Researcher: How does a binder grip a surface where a run of acidic residues lies beside greasy patches? The target is a gammaproteobacterial protein containing a prolyl 4-hydroxylase alpha subunit Fe(2+) 2OG dioxygenase domain.

Target sequence: MSMSWPKGLERVSVVPEIFALELEDADSLNRRLLADFDTHAGDPDICRSHYFGGRCENVYIPPSKVPAIRRVLDAAVAAAAAILGTAPESLRAGFWFNEMGPGHTTTLHTHDDDDELLSAAYYVRVPPASGDFIAHNGSGRVQIAPRPGQMLLFRPDMPHEVAVNQSGERRLSVGINVGPGDSSSWGEASA

Starting 65-residue minibinder: MSKYSNLTWKEWVEYKLKRREEFGPQPLSSGLDYLDPEEENNPDNRPRRIPLFDSDEAFDKFFRR

Modeller: It has to cover nonpolar side chains without stranding charges. Every structure and outcome here is a model's prediction, plausible but untested by experiment.

Researcher: Explain what K16Y with Y34T does to binding. Binder K16 forms a salt bridge with target D112, and binder Y34 lies against H50, F52, T107 and H109.

Modeller: The pair impairs predicted binding, so the starting sequence remains the working design. Y16 hydrogen-bonds to target D115 but carries no charge, while T34 keeps only F52 of those ring contacts. Either loss could be responsible.

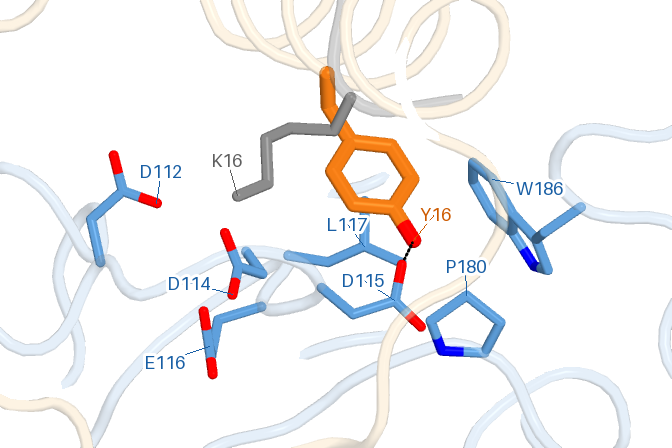
K16Y beside target D112 and D114 to L117, with the old side chain gray, the new one orange and target residues blue. Throughout, dashed lines are the polar contacts of just the one model drawn; the discussion ignores those that don't recur across predictions.

Researcher: Suppose W12L and D54E are introduced. Binder W12 rests against target D112 and R155 to D157, while D54 only grazes the target.

Modeller: Binding would likely improve, and this becomes the working design. L12 keeps just P156, and E54 makes little contact. However, binder W9 gains a hydrogen bond to the target's L117 backbone, and binder K3 pairs with D113. A smaller residue 12 may let its neighbours settle.

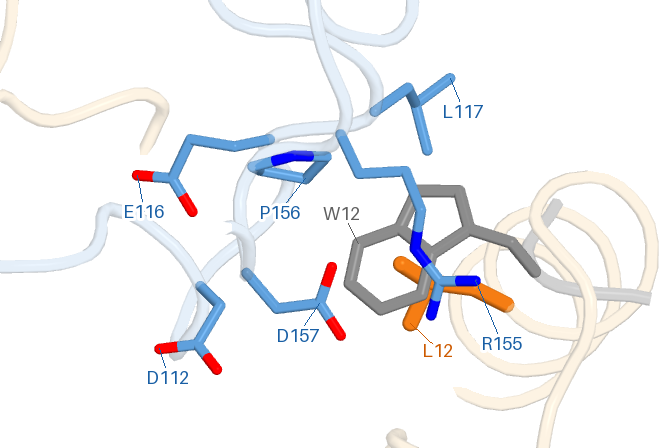
W12L near target D112, L117 and R155 to D157.

Researcher: Would you expect W9E with P25L to loosen the hold? Binder W9 sits among target F19, I83, L84, L118 and F154, whereas P25 skims D115.

Modeller: Yes, the predicted hold loosens greatly, and the mutant has no reliable placement. Putting a carboxylate in that hydrophobic pocket is the likeliest cause, though losing proline's rigidity could contribute.

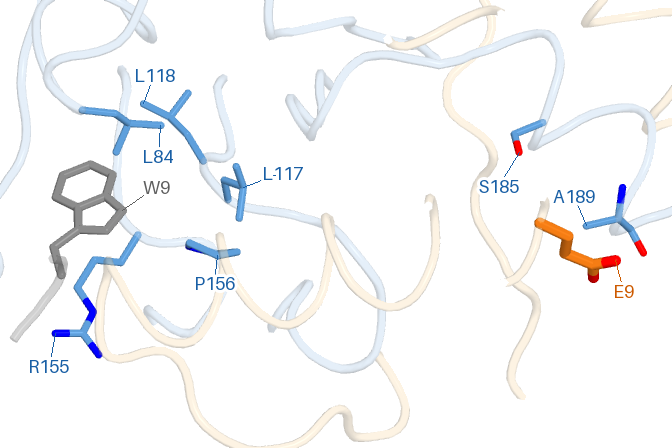
W9E, with the mutant laid onto the earlier pose, near target L84, L117 and L118.

Researcher: After S29G and F53V, does it bind more or less avidly? Binder S29 hydrogen-bonds to target D114 and E116, and F53 brushes P63.

Modeller: More avidly, the model suggests, so both carry forward. G29 retains backbone bonds to target E116 and N177, making the hydroxyl look dispensable. V53 lies loosely near Y60, P63 and F95, where a compact side chain may fit more easily.

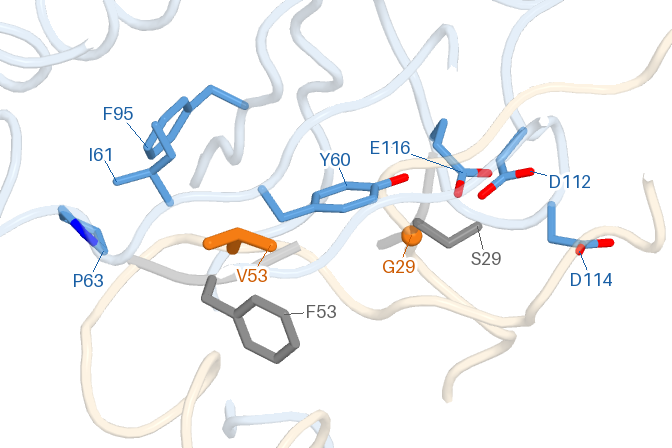
S29G and F53V near target Y60, P63, F95, D114 and E116.

Researcher: How does L12W with Q26K stack up against the working design? Binder L12 now hardly reaches target R155 and D157, and Q26 contacts D115.

Modeller: Far behind it in predicted binding. W12 recovers its old contacts and K26 touches target D114, but binder R19 loses its bonds to D114 and D115. This fits the idea that bulk at 12 disturbs its neighbours, although K26 may share the blame.

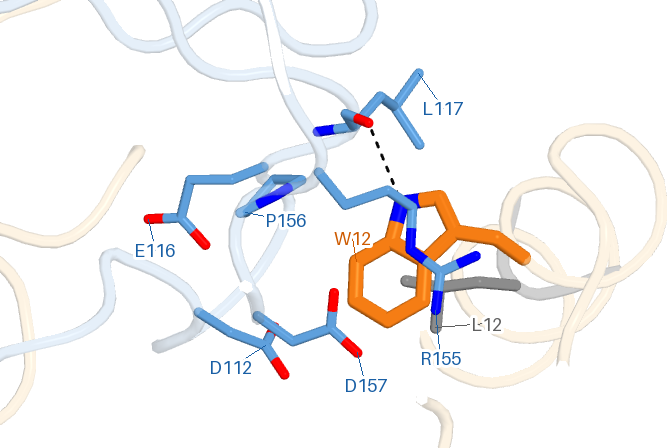
L12W near target D112, L117 and R155 to D157.

Researcher: What do L32K and V53S do? Binder L32 nestles against target H50, H109 and H111, and V53 has those light contacts around P63.

Modeller: They impair computed binding. Neither new residue holds steady contact, and the binder shifts. Both mutations replace hydrocarbon with polar groups, which probably prefer water to these surfaces.

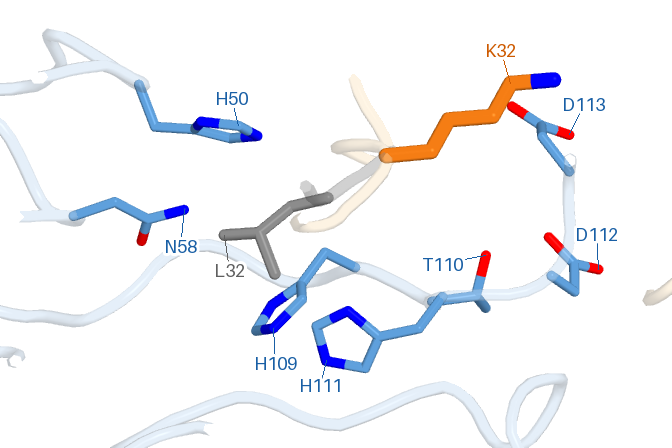
L32K near target H50 and H109 to D113.

Researcher: Suppose we introduce L17F and K61L. Binder L17 grazes target L117 and P180, while K61 has no lasting contact.

Modeller: Binding would probably weaken sharply. F17 reaches target P180 and W186, and L61 stays clear. Binder W9 loses its bond to L117, and binder R20 its salt bridge to D115. The ring may displace the first helix, or L61 may affect the fold.

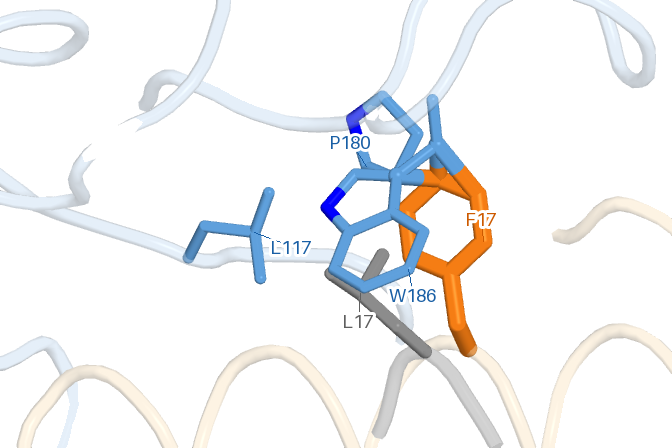
L17F beside target L117, P180 and W186.

Researcher: Would E40R with L52A loosen the hold? Binder E40 makes no steady contact, and L52 leans on target R92 to G94 and N177.

Modeller: No, the predicted hold tightens, giving a new working design. A52 lies against target G94, F95 and W96, so a methyl group may let the loop approach that strand. R40 stays off the interface, though its charge could suit this acidic target.

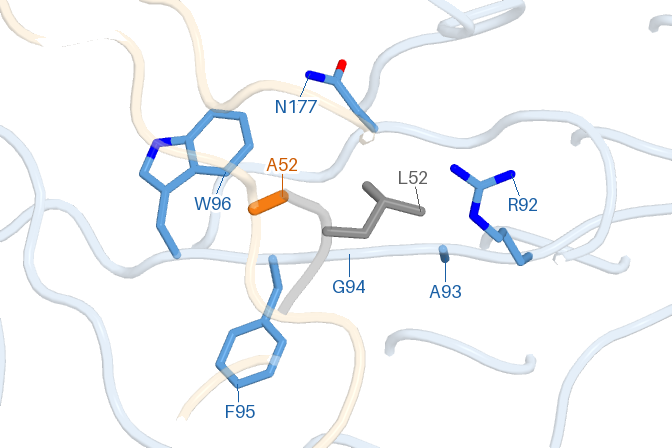
L52A beside target R92 to W96 and N177.

Researcher: Is binding more or less avid after L17N and S30G? Binder L17 now contacts target P180 and W186. S30 lies against Y60 and W96, hydrogen-bonding to Y60.

Modeller: Less avid, by prediction. N17 loses steady contact, and G30 offers only backbone bonds to target N58 and Y60. Each mutation gives up packing, which plausibly explains the decline.

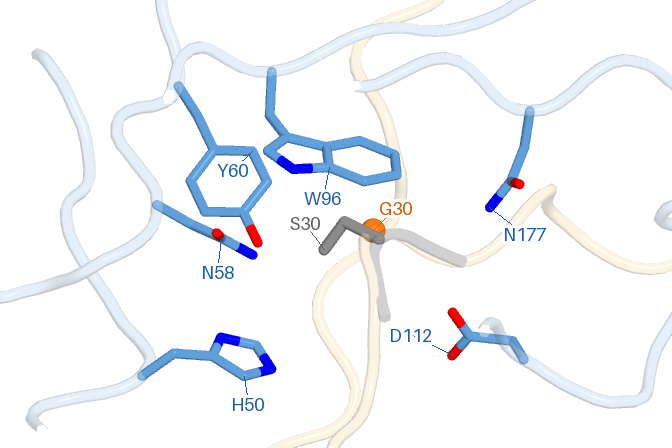
S30G near target N58, Y60 and W96.

Researcher: How does the P51L and F59P mutant compare? Binder P51 skims target Y60, and F59 covers Y60, I61 and P62.

Modeller: It falls behind in modelled binding. The pose moves, and neither new residue stays in contact. Proline removes an aromatic face and may distort the binder's third helix, while L51 may slacken the preceding loop.

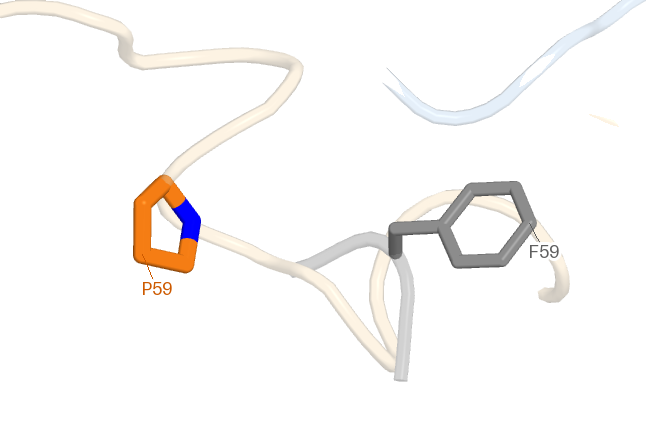
F59P, with the old binder laid onto the new pose and no target residue close enough to draw.

Researcher: Explain the effect of P47L with F63A. Binder P47 brushes target F52, and F63 rests on C47 and Y60.

Modeller: Predicted binding is about unchanged, so the working design stays. L47 meets target H50 and F52, while A63 makes only faint contact. Either the ring matters little or the leucine compensates.

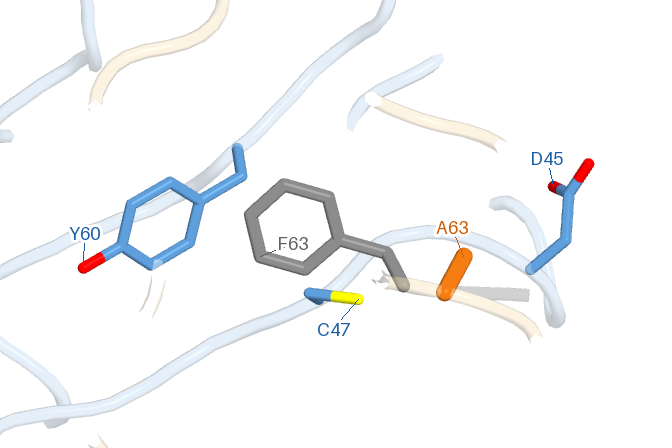
F63A near target D45, C47 and Y60.

Researcher: Suppose F63 becomes glycine instead, as F63G with R48V. Binder R48 hydrogen-bonds to the backbone of the target's own R48.

Modeller: Binding would probably weaken. The binder shifts, V48 loses contact, and G63 only grazes target H50. Since the alanine mutant tolerates losing the ring, the missing arginine bond or glycine's poor helix propensity may matter more.

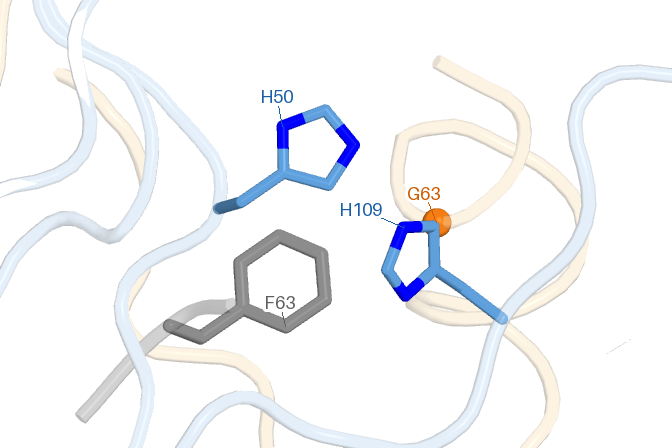
F63G, with the old binder laid onto the new pose, near target H50 and H109.

Researcher: Would you expect K3A with K16L to loosen the hold? Binder K3 pairs with target D113. K16 pairs with E116 and bonds to the D114 and E116 backbones.

Modeller: Yes, the predicted loosening is large. A3 loses contact, and L16 scarcely reaches the acidic loop. As with K16Y, removing positive charge here appears costly, though neither mutant isolates K16.

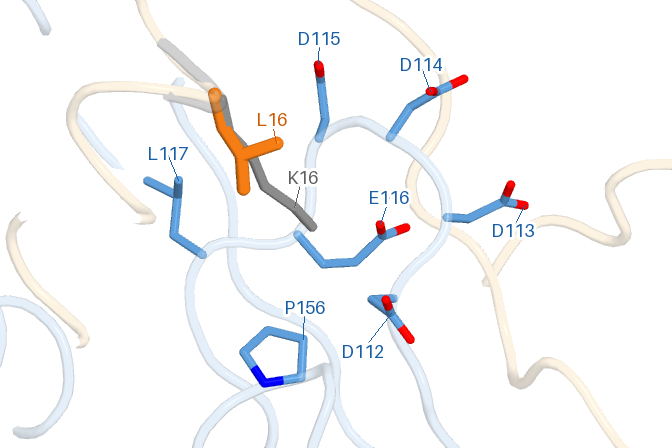
K16L beside target D112 to L117.

Researcher: What about avidity after L28E and E54Q? Binder L28 fits among target R92, A93, D115, E116 and N177, and E54 now forms a salt bridge with R92.

Modeller: It binds far less avidly, the model suggests. The pose changes, E28 just brushes target D113, and Q54 touches R92 without pairing charges. The acidic loop probably repels E28, and the lost bridge may add to that.

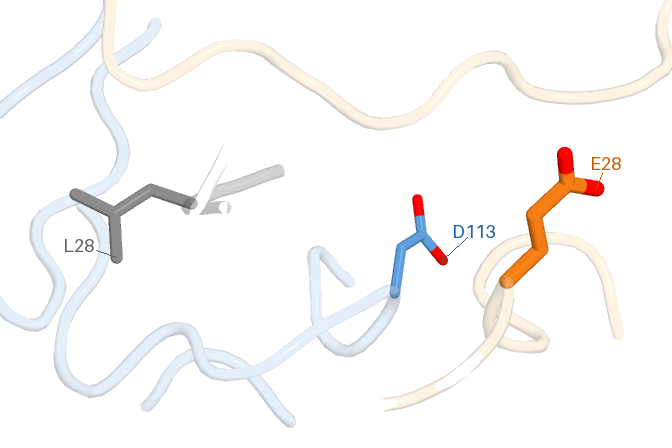
L28E, with the old binder laid onto the new pose, near target D113.

Researcher: How does V53F with E54D stack up? Binder V53 now contacts target Y60, P63 and F95, with a backbone bond to F95, while E54 pairs with R92.

Modeller: Far behind in predicted binding. F53 keeps only target Y60, and D54 trades the salt bridge for a backbone bond to R70. Phenylalanine seems too bulky for the close approach, and aspartate may be too short.

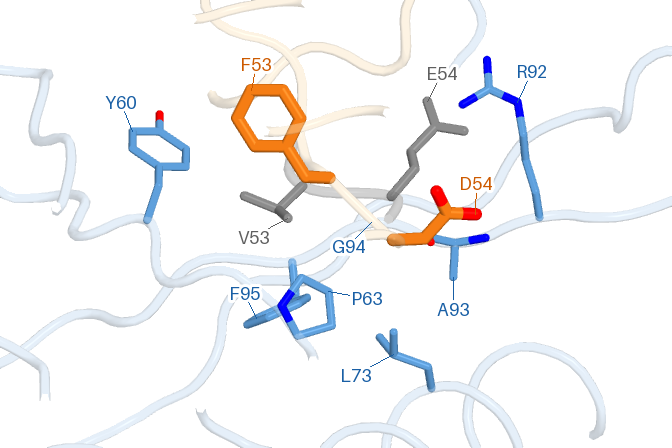
V53F and E54D near target Y60, P63 and R92 to F95.

Researcher: Which design comes out best, and what does this target want?

Modeller: The best carries W12L, S29G, E40R, L52A, F53V and D54E. It is predicted to bind far better than the start, with a confidently modelled interface.

Its sequence: MSKYSNLTWKELVEYKLKRREEFGPQPLGSGLDYLDPEERNNPDNRPRRIPAVESDEAFDKFFRR

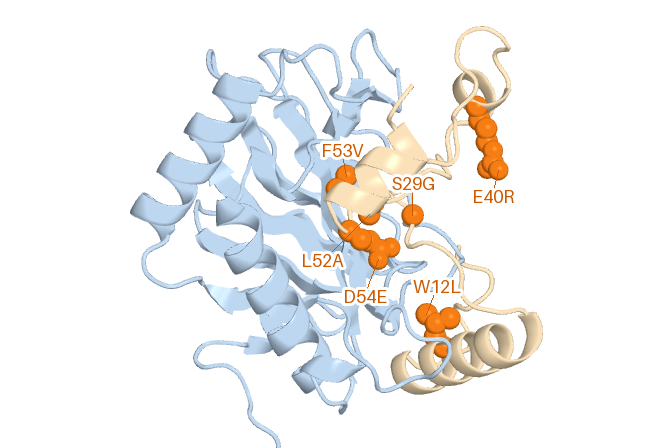
The whole final complex, with the target pale blue, the binder pale orange and side chains that differ from the start as orange spheres.

Modeller: The mutations come in pairs, so individual credit is inferred. The predictions favor binder W9 in the hydrophobic pocket around target L84 and F154, and binder K3, K16, R19 and R20 facing the acidic loop from D112 to E116. Binder L28, G29, S30 and L32 lie along that loop and nearby strands, offering packing and backbone hydrogen bonds.

They also favor compact A52 and V53 against the target's G94 to W96 strand, a glutamate at 54 long enough to reach target R92, and binder F59 over target Y60 to P62. Leucine suits binder positions 12 and 17. They disfavor large aromatics at 12, 17 and 53, acids at 9 and 28, neutral replacements for K16, polar replacements at 17, 32 and 53, and proline or glycine in the third helix.